A binder for this site has to satisfy two kinds of chemistry at once: a greasy patch of leucine, valine and methionine, and neighbouring helices studded with charged and polar side chains. The target is (3R)-3-hydroxyacyl-CoA dehydrogenase-like isoform X1 from Amphiprion ocellaris, and the binder is an antibody Fv. All structures and binding outcomes here were computed by a model, and none was measured in the lab.

Target sequence: MAAATRLISRLTLVTGGGSGIGRAVCQRFASEGASVVVADVSEESANETLGSLSGDLRGQVHMAAVVDVSSKESIKKLVTSIQV

Starting binder: VH: DVQLQESGPSLVKPSQTLSLTCSVTGDFVFIPYVSWIRKFPGNRLEYMGYVSFDGITRYNPSLKSRISITRDTSKNQYYLDLNSVTTEDTATYYCANYAFQYWGQGTLVTVSA VL: DIVLTQSPATLSVTPGNSVSLSCRASQSVRNLFHWYQQKSHESPRLLIKYNSVLLSGIPSRFSGSGSGTDFTLSINSVETEDFGMYFCQQRKKSPYTFGGGTKLEIK

The two are predicted to dock like this:
Amino acid sequence: MAAATRLISRLTLVTGGGSGIGRAVCQRFASEGASVVVADVSEESANETLGSLSGDLRGQVHMAAVVDVSSKESIKKLVTSIQV
Amino acid sequence: DVQLQESGPSLVKPSQTLSLTCSVTGDFVFIPYVSWIRKFPGNRLEYMGYVSFDGITRYNPSLKSRISITRDTSKNQYYLDLNSVTTEDTATYYCANYAFQYWGQGTLVTVSA
Amino acid sequence: DIVLTQSPATLSVTPGNSVSLSCRASQSVRNLFHWYQQKSHESPRLLIKYNSVLLSGIPSRFSGSGSGTDFTLSINSVETEDFGMYFCQQRKKSPYTFGGGTKLEIK
Repeated sequence: MAAATRLISRLTLVTGGGSGIGRAVCQRFASEGASVVVADVSEESANETLGSLSGDLRGQVHMAAVVDVSSKESIKKLVTSIQV
Repeated sequence: DVQLQESGPSLVKPSQTLSLTCSVTGDFVFIPYVSWIRKFPGNRLEYMGYVSFDGITRYNPSLKSRISITRDTSKNQYYLDLNSVTTEDTATYYCANYAFQYWGQGTLVTVSA
Repeated sequence: DIVLTQSPATLSVTPGNSVSLSCRASQSVRNLFHWYQQKSHESPRLLIKYNSVLLSGIPSRFSGSGSGTDFTLSINSVETEDFGMYFCQQRKKSPYTFGGGTKLEIK
């Protein structure tokens, strides 16, 4: 039986991904095969989440985006900048 | 794949401003920020700072009064300005993506009278 | 700033032998830690990210170990192409400082 394709080849964006529920979501998405953009205002928190993510076995590329997650304009720029 | 390439003058006189451009090309998904790093004679690497996709900058405190990193997103170009240079700023200057997986070839800048 | 201290400064080795390079951080950086190789006249090359993850195309003779403040890059059976400079870098917080480097040279 062939394995199901979950989030492989998907690039996901998680706002507030540097801590709390957002961090857990990043970890779950990475475990499901996604590449994760960890968006957070705190550079150190985003980096900490980034270091906790799995998935290099599937060629995933995880990255941090330091951004004001409370700014609608900044989040819109981030979404527009991301291409898959 | 992503390609970065530094350009600018190879010789700058003391007290002037060193200005470099990093051009980013290739098949890439997203570059959250671009960093500038320099390598001194004697093989010491110094992280200089970055500018994010959204214009946020973070600078090495040792350079804070002299450094400016900016960008032009329409051209995928990133700029380093270093003011009031001295001979101690002679180095090979690199730009690199946020993950430091892709580096430019580097450009040697000599500061000399 | 987080200070990274690499040792030794120079390491002479005969091809075929194994070596270990040390990097110590002034405070814990967890696994937010990278290793780079730089050969003469080339740009730095990321070898290992997050202490233990080899980049695509990096030979399996390279490995990273340690955690927190003490990190080791191991090269099993050094080949002639491995000679050059090796740098560690912390990525916990800006400025993302580098170690002073270890020069790996032929004995």

Binder residues are labelled HC (heavy chain) or LC (light chain) and numbered sequentially along each chain, without an antibody numbering scheme. Unlabelled residues are the target's. Each design was built from and compared with the reference, the best design so far.

## Design 1: HC 29 and 56

The first swaps were HC Val29→Ile/HC Ile56→Glu. The valine rested against Leu11, while the isoleucine only grazed Val66. Predicted affinity was essentially unchanged, and neither swap was kept. HC Ile29 brushed Leu11, Gln83 and Val84, and HC Glu56 found no steady partner. HC Phe30 picked up Leu11 and Val37, perhaps offsetting contacts lost nearby.

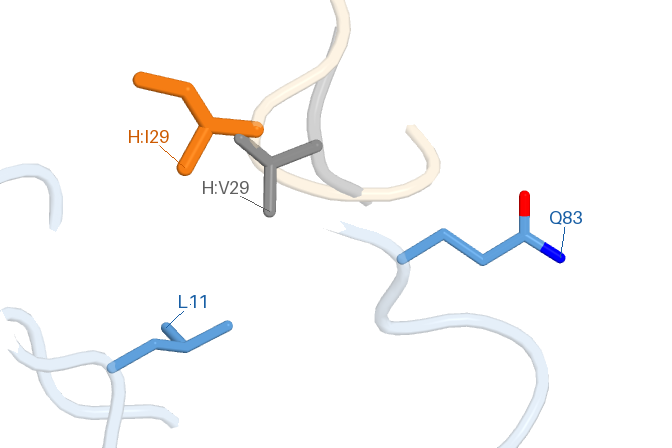
HC Val29→Ile near Leu11 and Gln83, with the old side chain gray, the new one orange and target residues blue. Dashes in these pictures mark polar contacts in a single prediction; the description keeps to bonds found in a majority of the models.

## Design 2: HC 54 and LC 32

Before HC Asp54→Arg/LC Leu32→Gly, the aspartate hydrogen-bonded to Ser74 and formed a salt bridge with Lys77, and the leucine lay against Asn47. The design was predicted to bind far worse, and the model could not place it confidently. Arginine may repel Lys77, while glycine leaves no side chain to cover Asn47.

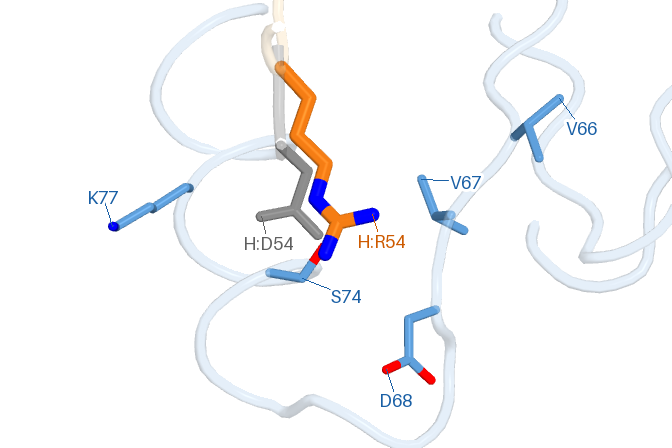
HC Asp54→Arg near Ser74 and Lys77.

## Design 3: LC 32 and 94

LC Leu32→His/LC Ser94→Asn replaced the leucine on Asn47 and a serine that lightly touched Glu43. Predicted affinity decreased sharply. No reliable pose emerged, so neither swap could be singled out.

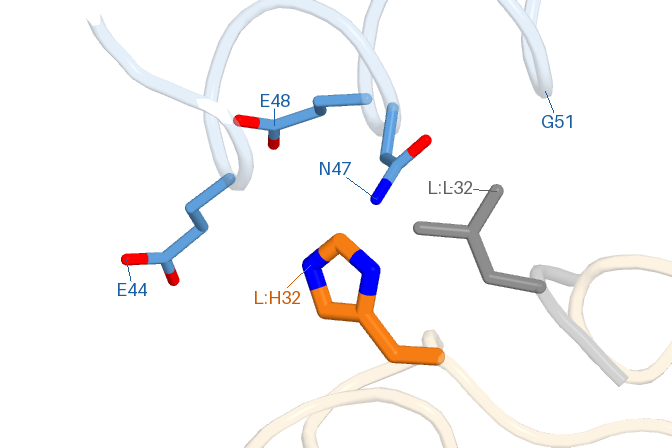
LC Leu32→His near Asn47 and Glu48.

## Design 4: HC 98 and LC 32

HC Tyr98→Val/LC Leu32→Asn removed a ring that lay across Leu50 and Met63, along with the leucine on Asn47. The predicted effect was strongly negative, with no trustworthy pose. Both swaps shed nonpolar surface, which may have loosened the fit.

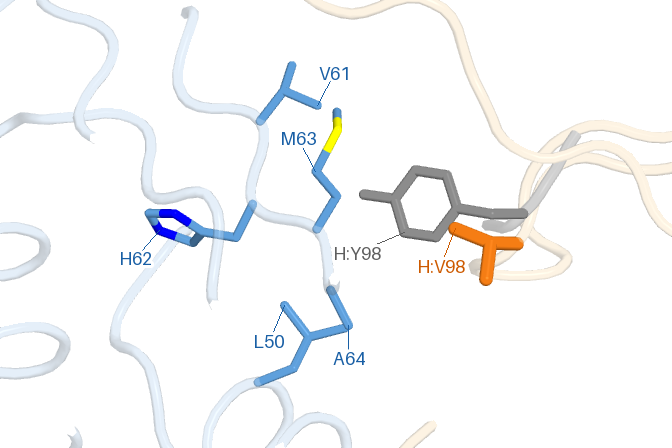
HC Tyr98→Val near Leu50 and Met63.

## Design 5: LC 32 and 96

LC Leu32→Phe/LC Tyr96→Lys changed two neighbours of Asn47: the leucine packed against it, and the tyrosine hydrogen-bonded to it and to Glu43. The pair was expected to reduce affinity greatly, and its placement was uncertain. Phenylalanine may have been too bulky, or flexible lysine a poor substitute for a hydroxyl held on a rigid ring.

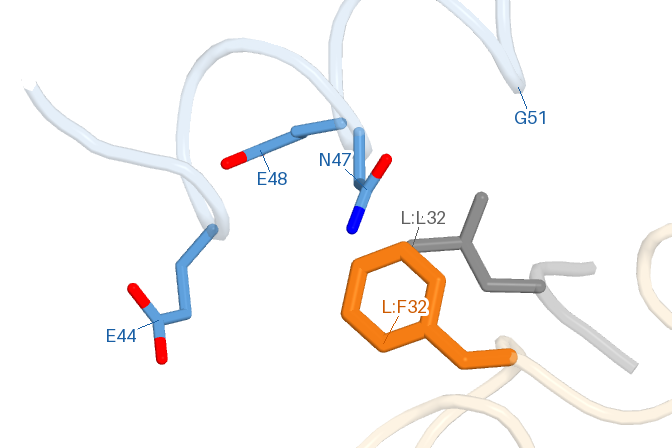
LC Leu32→Phe near Glu44, Asn47 and Glu48.

## Design 6: HC 53 and LC 32

Next came HC Phe53→Leu/LC Leu32→Ile. The phenylalanine nestled against Val67, Lys77 and Leu78, and the leucine against Asn47. Predicted affinity fell steeply, leaving no dependable pose. Both replacements were hydrophobic, suggesting that shape mattered at one or both positions.

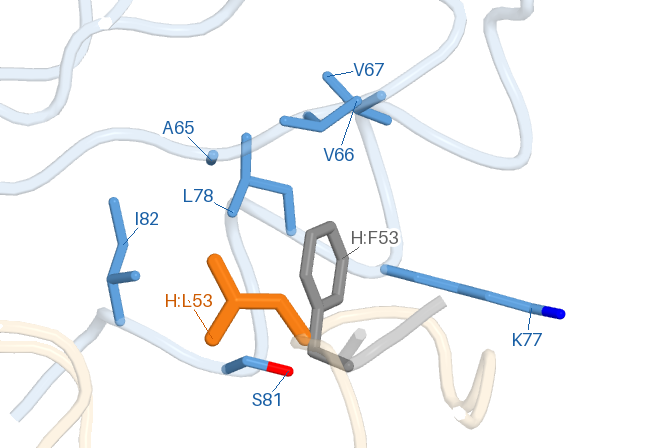
HC Phe53→Leu near Val67, Lys77 and Leu78.

## Design 7: HC 32 and LC 96

HC Pro32→Ala/LC Tyr96→Ile replaced a proline touching Met63 and the tyrosine bonded to Glu43 and Asn47. This design was predicted to bind worse. The alanine only skimmed Ser81, and the isoleucine made no lasting contact. Losing the tyrosine's hydrogen bonds probably contributed, though HC Phe30 also left Ser81 and Ile82.

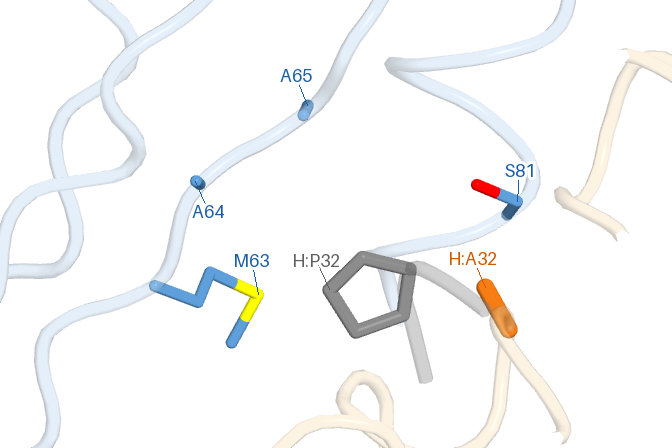
HC Pro32→Ala near Met63 and Ser81.

## Design 8: HC 28 and 98

In HC Phe28→Glu/HC Tyr98→Ala, the phenylalanine had no steady target contact, whereas the tyrosine covered Leu50 and Met63. The predicted effect was roughly neutral, and the reference stayed. Neither new residue engaged the target. The tyrosine thus seemed dispensable here, which cast suspicion on the LC Leu32 swap in design 4.

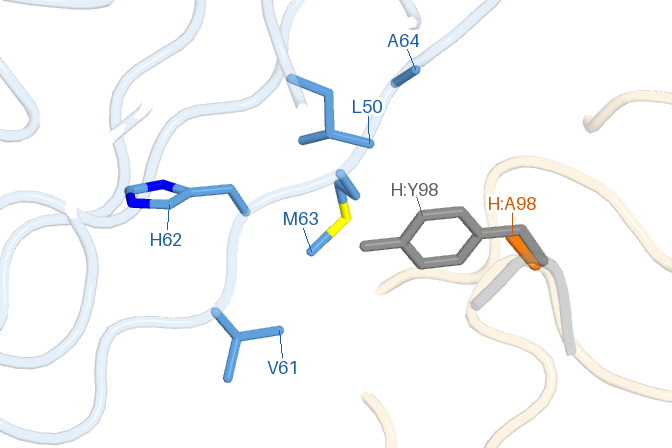
HC Tyr98→Ala near Leu50 and Met63.

## Design 9: LC 31 and 92

LC Asn31→Ser/LC Lys92→Asn altered two polar contacts. The asparagine hydrogen-bonded to the Gly51 backbone, while the lysine formed a salt bridge with Glu44 and bonded to Asn47 through its backbone. Predicted affinity decreased. LC Ser31 lost Gly51, and LC Asn92 hardly reached Glu44. Both were probably too short, and the positive charge was gone too.

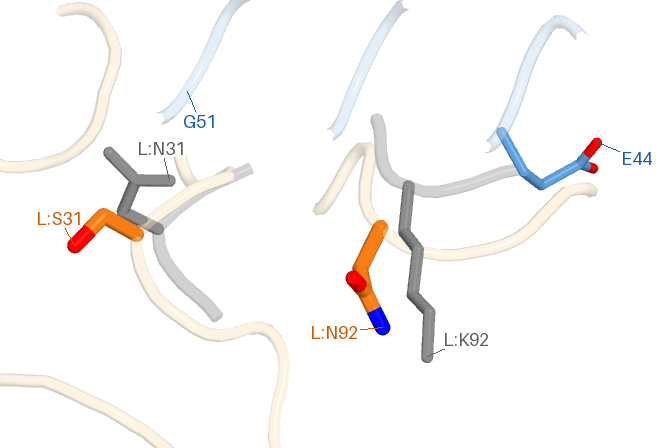
LC Asn31→Ser/LC Lys92→Asn near Gly51 and Glu44.

## Design 10: HC 28 and LC 33

HC Phe28→Leu/LC Phe33→Leu exchanged two rings that had no steady hold on the target. The pair was expected to enhance affinity and became the reference. Neither leucine made a steady contact, although LC Arg30 now packed against Glu48. The contacts leave the gain largely unexplained; the loops may have settled differently.

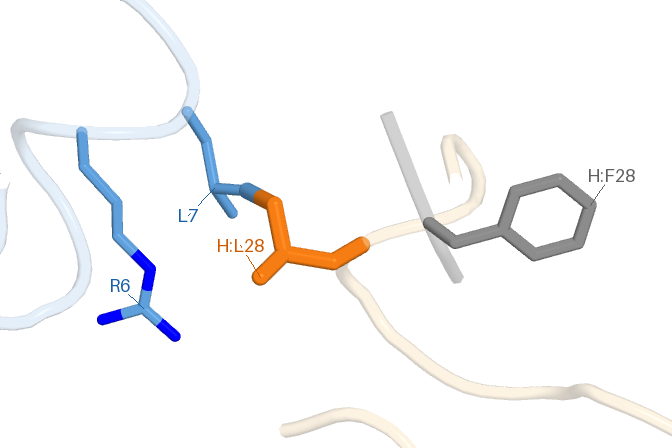
HC Phe28→Leu, shown with Arg6 and Leu7.

## Design 11: HC 32 and LC 32

HC Pro32→His/LC Leu32→Asp replaced the proline on Met63 and the leucine, which now touched both Asn47 and Glu48. The predicted effect was negative. The histidine packed against Ile82, the aspartate scarcely met Asn47, and LC Arg30 lost its salt bridge to Glu48. Adding a carboxylate beside an acidic helix was plausibly costly.

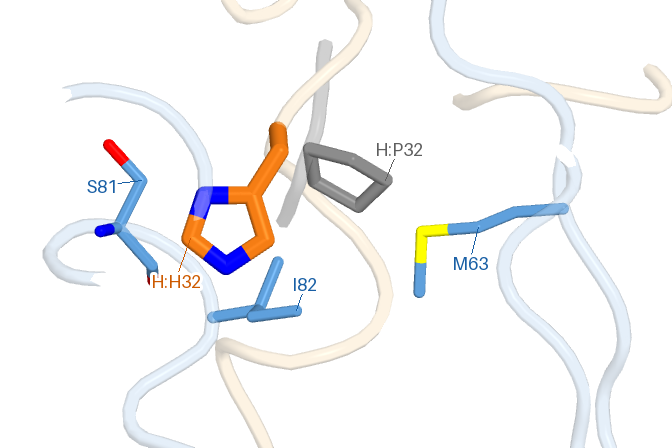
HC Pro32→His near Met63 and Ile82.

## Design 12: HC 30 and LC 94

Before HC Phe30→Pro/LC Ser94→Val, the phenylalanine contacted Met63, Ser81 and Ile82, and the serine hydrogen-bonded to Glu43. Predicted affinity increased, and both swaps were carried forward.

HC Pro30 settled against Leu11, Val37, Val61 and Met63 and made a backbone-to-backbone hydrogen bond with Gln83. HC Ile31 and HC Tyr33 gained Met63. Since LC Val94 only grazed Glu43, the repacked heavy-chain loop was the likelier cause, though it was not tested alone.

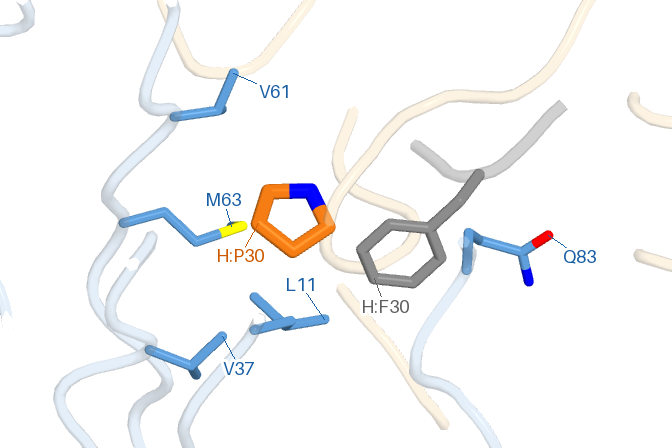
HC Phe30→Pro near Leu11, Val37, Val61, Met63 and Gln83, with the old binder laid onto the new pose.

## Design 13: LC 32 and 92

LC Leu32→Tyr/LC Lys92→Asn changed the leucine on Asn47 and Glu48 and the lysine paired with Glu44. The design was predicted to bind much worse and had no convincing pose. The tyrosine may have crowded the helix, compounding the removal of a favorable charge.

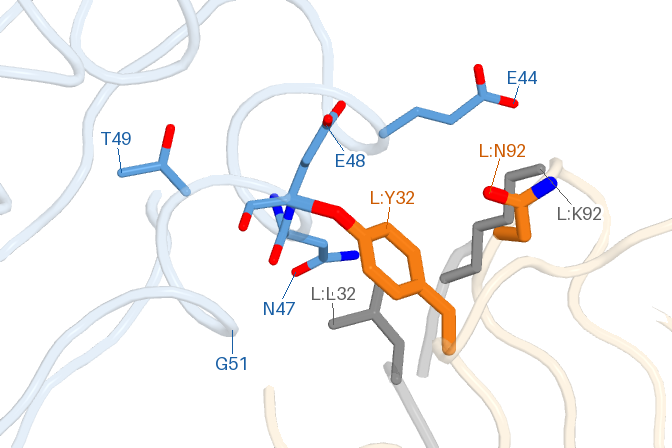
LC Leu32→Tyr/LC Lys92→Asn near Glu44, Asn47 and Glu48.

## Design 14: HC 29

HC Val29→Asp changed a residue that by now leaned on Gln83. The predicted effect was positive, making this the reference. The aspartate packed against Met63 and hydrogen-bonded to Gln83 through its backbone, and HC Asp27 also reached Gln83. This swap alone earned the gain, perhaps by adjusting the loop's shape, since it formed no salt bridge.

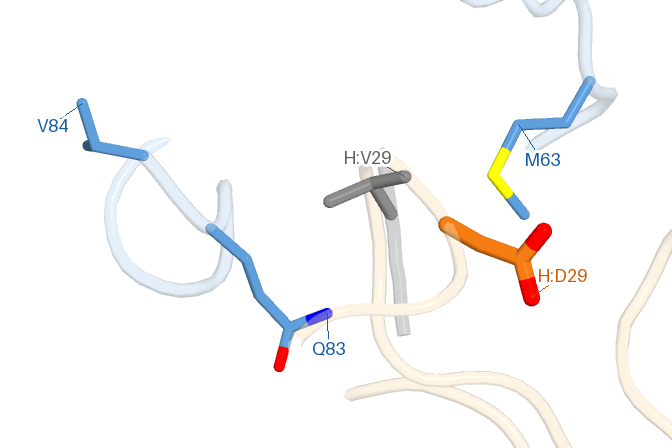
HC Val29→Asp near Met63 and Gln83.

## Design 15: HC 30 and LC 96

HC Pro30→Asn/LC Tyr96→Arg removed the proline from its hydrophobic patch and the tyrosine from Glu43 and Asn47. Predicted affinity dropped heavily, and the pose was unresolved. Polar, more flexible asparagine probably suited that patch poorly, and arginine may not have reproduced the tyrosine's bonds.

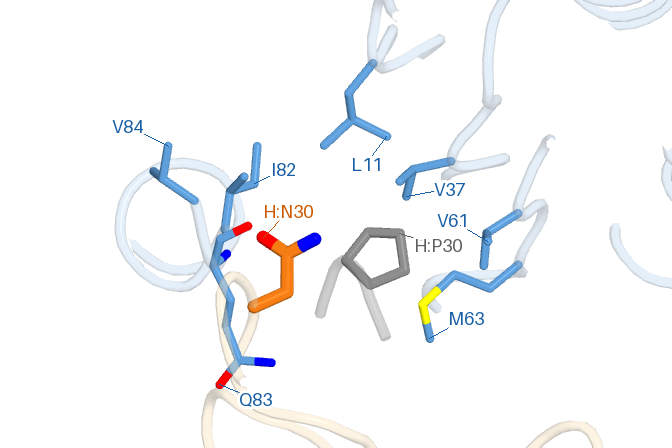
HC Pro30→Asn near Leu11, Val37, Val61 and Met63, with the variant laid onto the earlier design's pose.

## Design 16: HC 31 and 58

HC Ile31→Val/HC Arg58→Lys shortened an isoleucine touching Val37, Met63, Leu78 and Ile82, and replaced an arginine paired with Glu43. The design was predicted to bind about as well, and was not adopted. The valine lost only Ile82 and the lysine kept the salt bridge, so the essential chemistry apparently survived.

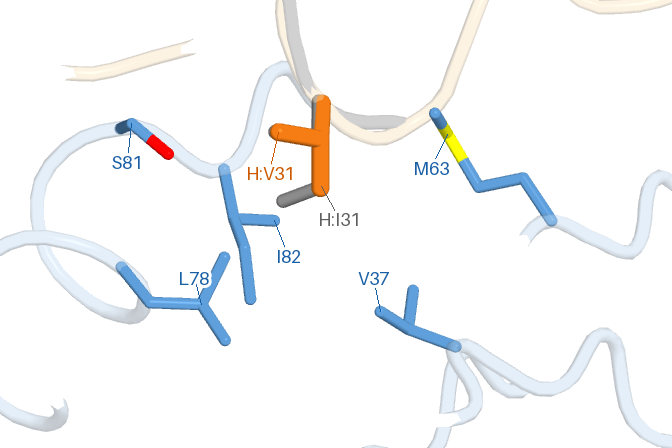
HC Ile31→Val near Val37, Met63, Leu78 and Ile82.

## What this target wants

Design 14 was the best overall, predicted to bind far better than the start and with a confidently modelled interface. It carried HC Phe28→Leu/HC Val29→Asp/HC Phe30→Pro/LC Phe33→Leu/LC Ser94→Val.

Final binder: VH: DVQLQESGPSLVKPSQTLSLTCSVTGDLDPIPYVSWIRKFPGNRLEYMGYVSFDGITRYNPSLKSRISITRDTSKNQYYLDLNSVTTEDTATYYCANYAFQYWGQGTLVTVSA VL: DIVLTQSPATLSVTPGNSVSLSCRASQSVRNLLHWYQQKSHESPRLLIKYNSVLLSGIPSRFSGSGSGTDFTLSINSVETEDFGMYFCQQRKKVPYTFGGGTKLEIK

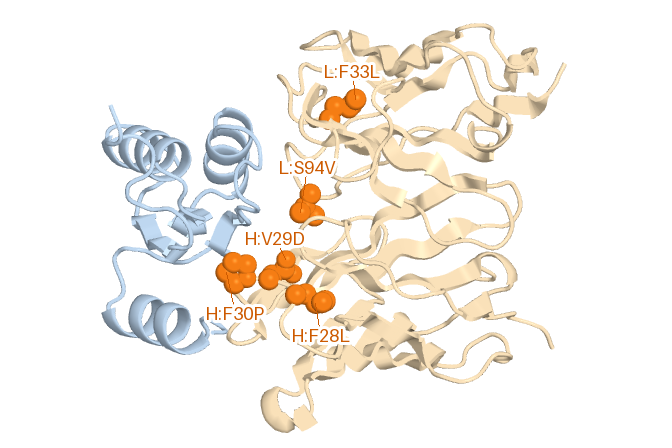
The final complex, with the target pale blue, the binder pale orange and side chains that differ from the start as orange spheres.

On the hydrophobic patch around Met63, the predictions favor compact nonpolar residues: proline at HC 30 and isoleucine or valine at HC 31. Aspartate at HC 29 helps, with the loop's backbone bonding to Gln83. They also favor keeping HC Pro32 and the ring of HC Phe53, while HC Tyr98 appears more negotiable.

On the polar helices, they favor complementary charges: HC Asp54 for Lys77, arginine or lysine at HC 58 for Glu43, and LC Lys92 for Glu44. LC Tyr96 and LC Asn31 supply well-placed hydrogen bonds, and LC Leu32 covers Asn47 and Glu48.

The predictions argue against placing like charges together, shortening those polar side chains, or replacing LC Tyr96 or LC Leu32. Every design that changed that leucine was predicted to bind worse, although each also carried a second swap.